The target is the peptidase C39 domain of HlyB, the alpha-hemolysin translocation ATP-binding protein of Escherichia coli O157:H7. The starting design is a 124-residue nanobody with no reliably predicted position on it.

Target sequence: MMSKCSSHNSLYALILLAQYHNITVNAETIRHQYNTHTQDFGVTEWLLAAKSIGLKAKYVEKHFSRLSIISLPALIWRDDGKHYILSRITKDSSRYLVYDPEQHQSLTFSRDEFEKLYQGKVILV

Starting nanobody: EVQLVESGGGLVQPGGSLRLSCAASGFTLSNYFMSWVRQAPGKGLEWVAVIFSRDGLTDYVDSVKGRFTISRDNAKKSLYLQMNSLRAEDTAVYYCARVLFPVRDGPNSLLDVRGQGTLVTVSS

All structures and outcomes here come from a structural model, so they are plausible predictions that no experiment has checked. Residues are numbered sequentially along each chain, not by an antibody scheme. Each mutant is built on and compared with the incumbent, the best design so far.

Problem: What happens when D59Y/N108I puts larger or more hydrophobic side chains into the binding loops CDR2 and CDR3?

Solution: The mutant ranks worse. Neither it nor the starting design settles into a dependable pose, so contacts cannot explain the decline. The starting design remains the incumbent.

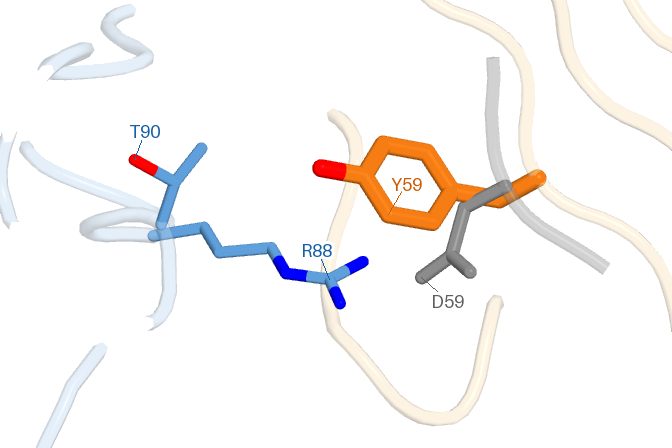
D59Y is shown with target R88 and T90, with the old side chain in gray, the new one in orange and target residues in blue. The close-ups each come from a single predicted structure, whose polar contacts are dashed; the text counts only contacts that most of the models share.

Problem: Y32F/R104L removes a hydroxyl from CDR1 and a positive charge from CDR3. How does it fare?

Solution: The ranking is about the same. The nanobody's placement is still uncertain, leaving no contacts to interpret, and the mutant is set aside.

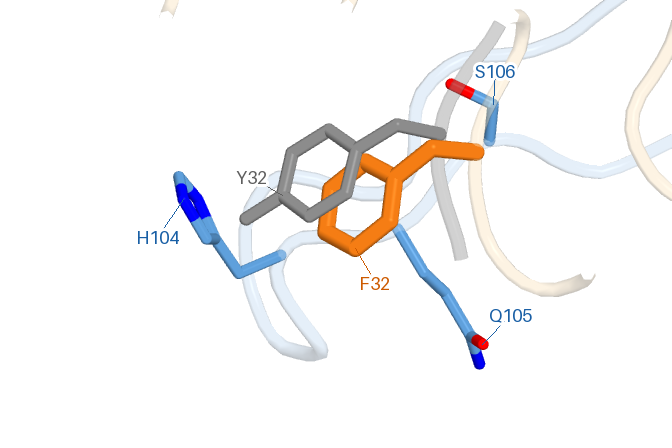
Y32F is shown with target H104, Q105 and S106.

Problem: What does Y32F/P102F do, pairing the same CDR1 substitution with phenylalanine in place of a CDR3 proline?

Solution: The modelled interface improves, and a defined pose emerges. Binder F32 rests against target H104, while binder F102 lies against target R88 and forms a backbone hydrogen bond with target S87. Replacing proline frees a backbone NH and relaxes the loop's geometry, and an aromatic ring suits the flat face of arginine. Since Y32F brought no gain alongside R104L, P102F is the likelier cause, though it is not tested alone. Both substitutions are carried forward.

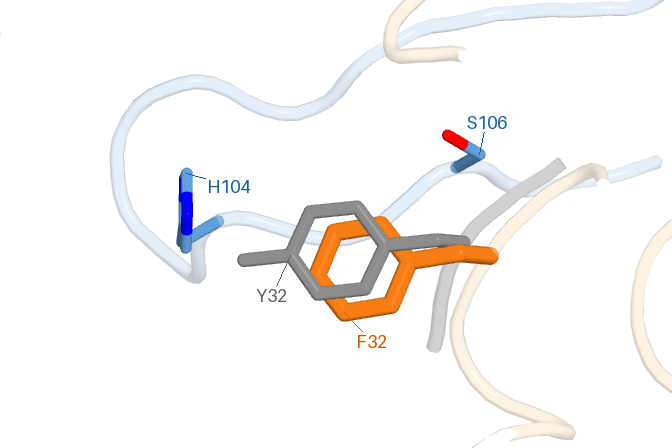
Y32F is shown with target H104 and S106.

Problem: What follows when V103G/R104A shortens two neighboring CDR3 side chains?

Solution: Predicted affinity decreases. Binder V103 loses its packing against target Y20, and binder A104 only grazes target R88, against which the arginine lay. Removing that like-charge pairing looks helpful, as do new backbone hydrogen bonds from binder G103 and D105 to target R88. However, the salt bridge between binder D59 and target R88 disappears, and the losses may outweigh the gains. The incumbent stays.

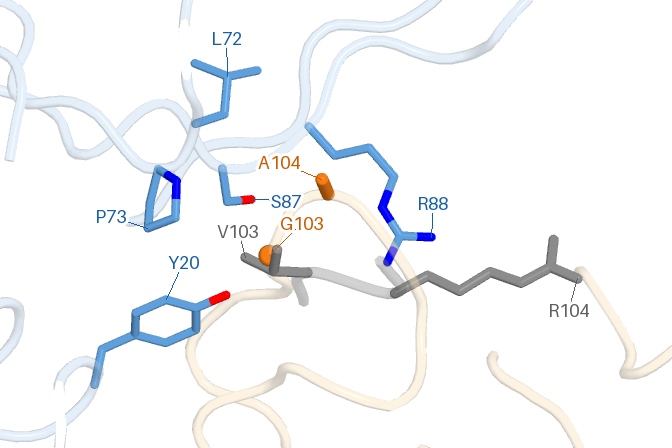
V103G/R104A is shown with target Y20, L72, P73, S87 and R88.

Problem: D55E/L57Q/D112N lengthens an acid and makes a leucine polar in CDR2, and neutralizes an acid in CDR3. What is the effect?

Solution: This mutant ranks worse and is dropped. Binder D55 forms a salt bridge with target R95, whereas E55 merely brushes target T108, suggesting that the bridge depends on length as well as charge. Binder Q57 still lies against target R95, and binder position 112 makes no lasting contact in either form. Elsewhere, binder S109 gains contact with target Y20, but binder L110 leaves target L16.

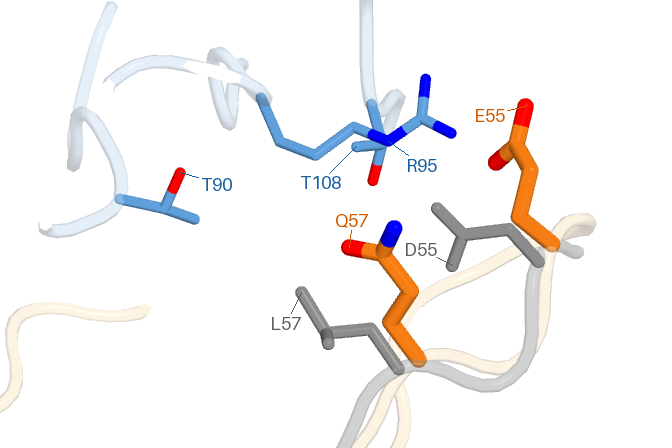
L57Q and D55E are shown with target T90, R95 and T108.

Problem: How does S53A/V103G/P107G fare, with one hydroxyl fewer in CDR2 and two new glycines in CDR3?

Solution: Predicted affinity is essentially unchanged. Binder S53 hydrogen-bonds to the backbone of target S106; A53 instead packs against that residue and makes a backbone hydrogen bond with target T108. Binder G103 gives up valine's close fit with target Y20, and binder position 107 has no stable contact either way. Binder N31 gains a hydrogen bond to target Q105, while binder V99 loses one to target S106. These exchanges seem to cancel, and the incumbent is retained.

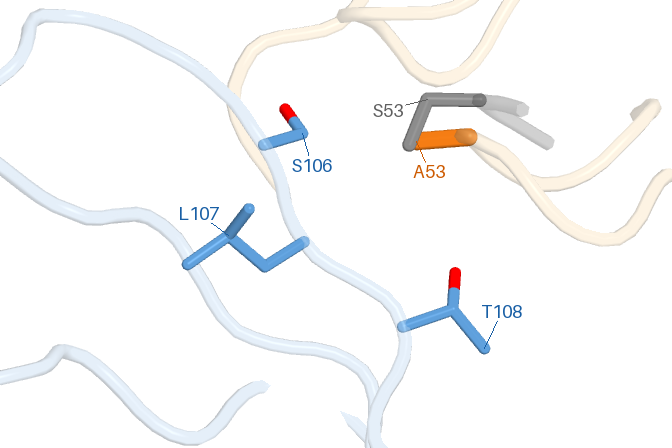
S53A is shown with target S106, L107 and T108.

Problem: R98E/G106T reverses a charge at the base of CDR3 and replaces a glycine within the loop. What results?

Solution: The modelled interface deteriorates sharply, and the nanobody can no longer be placed reliably. Neither original residue touches the target consistently, so the damage is probably indirect. Charge reversal may disturb the loop's support, or the branched threonine may restrict its shape. Neither substitution is kept.

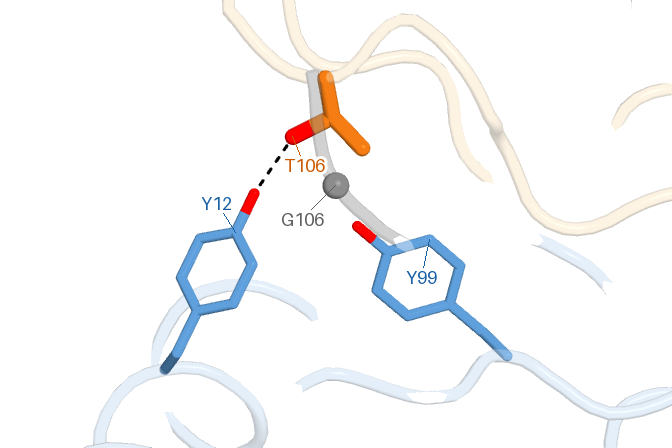
G106T is shown with target Y12 and Y99, with the old binder overlaid on the new pose.

Problem: What happens when F33L/V103L places leucine at two hydrophobic positions, in CDR1 and CDR3?

Solution: The mutant ranks far worse and loses its defined pose. In the incumbent, binder F33 lies across target L97, S106 and L107, and binder V103 meets target Y20. Leucine may cover those target strands less well than a flat ring, or prove too bulky at binder position 103. The two effects cannot be separated, and the incumbent stands.

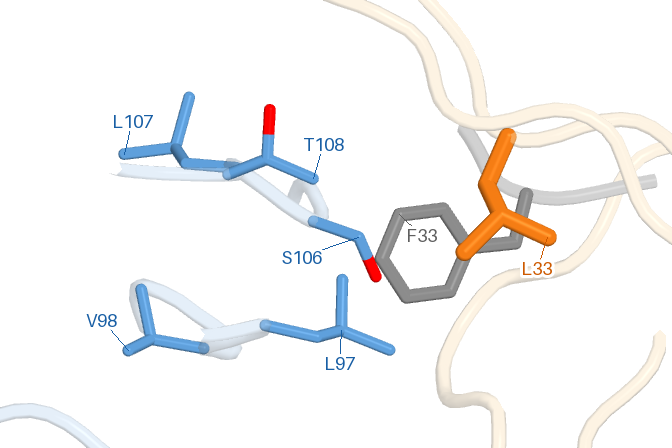
F33L is shown with target L97, V98, S106, L107 and T108.

Problem: F33Q/F102L/R104E removes a ring from each of CDR1 and CDR3 and reverses a CDR3 charge. How does it compare?

Solution: Predicted affinity decreases. Binder Q33 keeps target L97 and S106, adding a backbone hydrogen bond to the latter, but loses target L107. Binder L102 preserves the phenylalanine's contacts. Binder E104 lies against target R88 and K91, yet forms no salt bridge despite the complementary charge. Nearby, binder L100 loses its backbone hydrogen bond to target S106 and binder F101 leaves target Y99, which may reflect a poorer fit. The mutant is discarded.

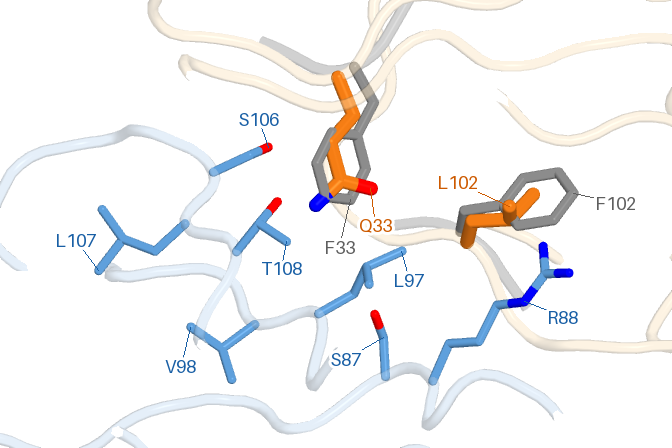
F33Q and F102L are shown with target S87, R88, L97, S106 and L107.

Problem: What comes of F52Y/F101V, which adds a hydroxyl in CDR2 and shrinks a hydrophobic CDR3 residue?

Solution: The modelled interface deteriorates. Binder Y52 keeps target L97 and adds target T90. Binder F101 spans target Y20, P73, I85, S87 and Y99, but V101 reaches only Y20 and P73. Valine is probably too short for this largely hydrophobic patch, although F52Y may share the blame. The incumbent is unchanged.

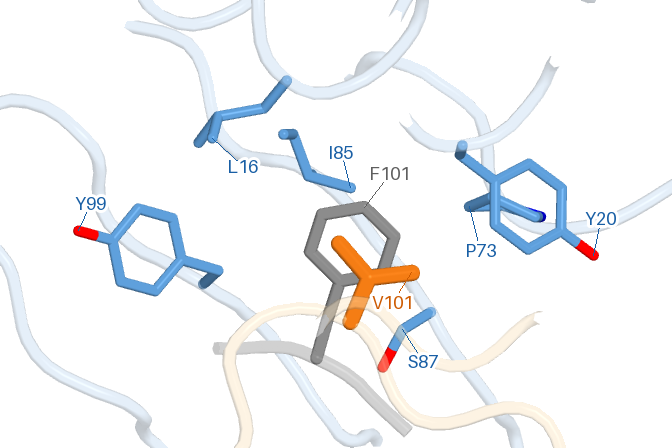
F101V is shown with target L16, Y20, P73, I85, S87 and Y99.

Problem: S53A/F101L/G106W combines alanine in CDR2 with leucine and tryptophan in CDR3. Where does it rank?

Solution: It ranks far better and becomes the incumbent. Binder L101 holds target I85 and S87, which valine failed to reach, so sufficient length may matter more here than aromaticity. Binder A53 again meets target S106 and T108. Binder N31 gains a hydrogen bond to target Q105, and binder F32 and F52 gain packing against target Q105 and T90 respectively, while binder V99 and L100 lose backbone hydrogen bonds to target S106.

Those same gains appeared in S53A/V103G/P107G without benefit, so the contacts do not fully explain the jump. Binder W106 has no persistent target contact, though it might shape the loop. No single substitution can take the credit.

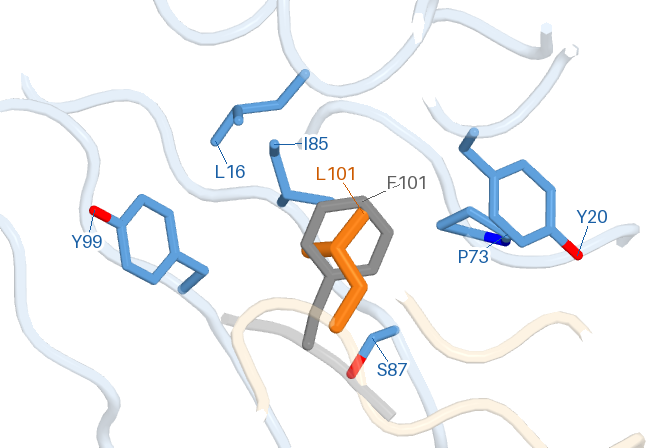
F101L is shown with target L16, Y20, P73, I85, S87 and Y99.

Problem: How do the CDR3 glycines of V103G/P107G behave on this incumbent?

Solution: Predicted affinity increases slightly. Binder G103 trades valine's packing against target Y20 and P73 for a backbone hydrogen bond to target R88, and binder L101 now also reaches target L16 and Y20. Binder G107, like the proline, makes no lasting contact. A more flexible loop may let the leucine settle further into its patch. The pair gave no gain in an earlier mutant, so its value seems to depend on the surrounding loop. Both substitutions are carried forward.

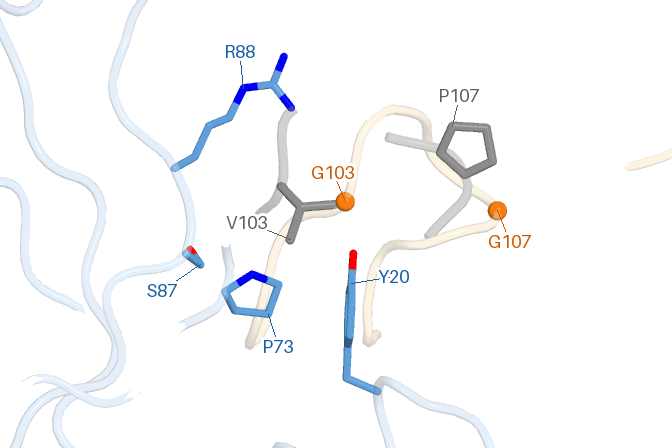
V103G/P107G is shown with target Y20, P73, S87 and R88.

Problem: F33H/L110M brings a polar ring to CDR1 and a flexible hydrophobic chain to CDR3. What changes?

Solution: The ranking hardly moves, and the incumbent stays. Binder H33 touches target L97 and S106 just as phenylalanine does, consistent with a preference for a flat ring there. Binder M110 retains target L16 and Q19 and adds target Y20, but the extra contact brings no evident advantage.

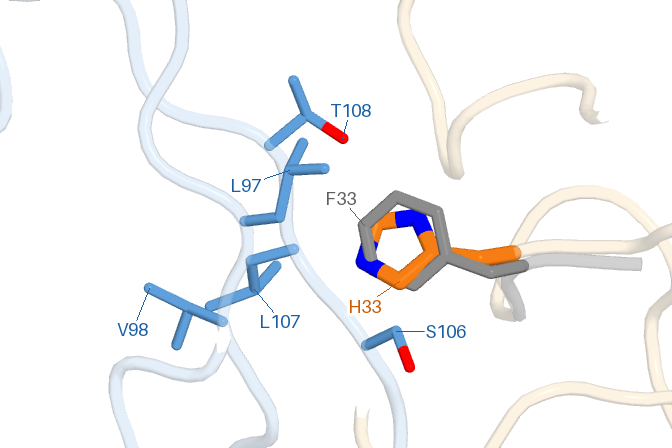
F33H is shown with target L97, V98, S106, L107 and T108.

Problem: What is the effect of L57E/R104Y, which adds an acid to CDR2 and swaps a CDR3 arginine for tyrosine?

Solution: Predicted affinity stays about level. Binder E57 turns packing against target R95 into a salt bridge. Binder R104 only skims target Y20 and R88, whereas Y104 rests on target L72 and hydrogen-bonds to its backbone. Against this, binder F102 loses its packing with target R88. That loss, and the cost of stripping water from polar groups, may offset the new bonds. The mutant is not adopted.

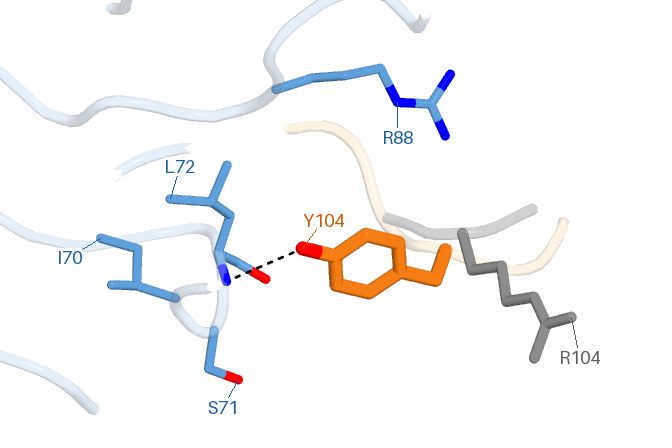
R104Y is shown with target I70, S71, L72 and R88.

Problem: How does A53P/N108D fare, with a proline in CDR2 and an acid in CDR3?

Solution: It ranks slightly worse and is not kept. Binder P53 still touches target S106 but loses the backbone hydrogen bond to target T108, perhaps because proline constrains the backbone and lacks an NH. Binder D108 keeps the backbone hydrogen bond to target Y20 but not the packing. Neighboring contacts shift too: binder N31 loses its hydrogen bond to target Q105, and binder F52 moves from target T90 and R95 toward T108.

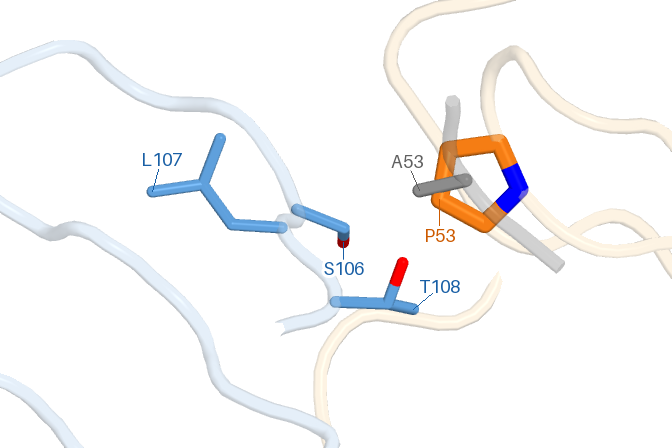
A53P is shown with target S106, L107 and T108.

The best design overall carries Y32F/S53A/F101L/P102F/V103G/G106W/P107G. It ranks far better than the start, and its interface is predicted with confidence.

Final nanobody: EVQLVESGGGLVQPGGSLRLSCAASGFTLSNFFMSWVRQAPGKGLEWVAVIFARDGLTDYVDSVKGRFTISRDNAKKSLYLQMNSLRAEDTAVYYCARVLLFGRDWGNSLLDVRGQGTLVTVSS

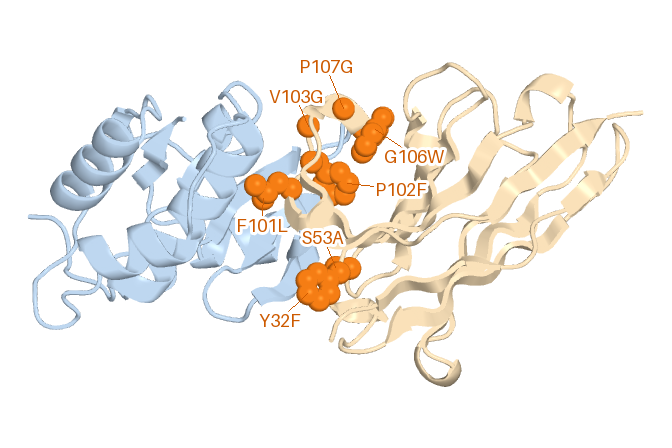
The final complex is shown with the target in pale blue, the binder in pale orange and the side chains that differ from the start as orange spheres.

The predictions favor a binder that covers the target's strands with CDR1 and CDR2 while CDR3 reaches to the neighboring helix. In CDR1, they favor polar N31 for hydrogen bonds with target Q105 and S106, an aromatic residue at 32 against target H104 and Q105, and a flat ring at 33 over target L97 and S106. In CDR2, binder F52 covers target T90, R95 and L97, small A53 bonds through the backbone to target T108, and the short acid D55 pairs with target R95.

In CDR3, the favored arrangement has leucine at 101 against target L16, Y20, I85 and S87, a large hydrophobic residue at 102 against target R88 and L97, and, in this loop context, glycines at 103 and 107. Binder N108 and L110 hold the helix at target L16, Q19 and Y20.

Because substitutions came in groups, the cautions are inferences. The predictions argue against removing the ring at binder position 33, placing proline at 53, lengthening the acid at 55 or shortening 101 to valine. They also counsel care with binder R98 and W106, whose positions may govern the loop's shape without steadily touching the target.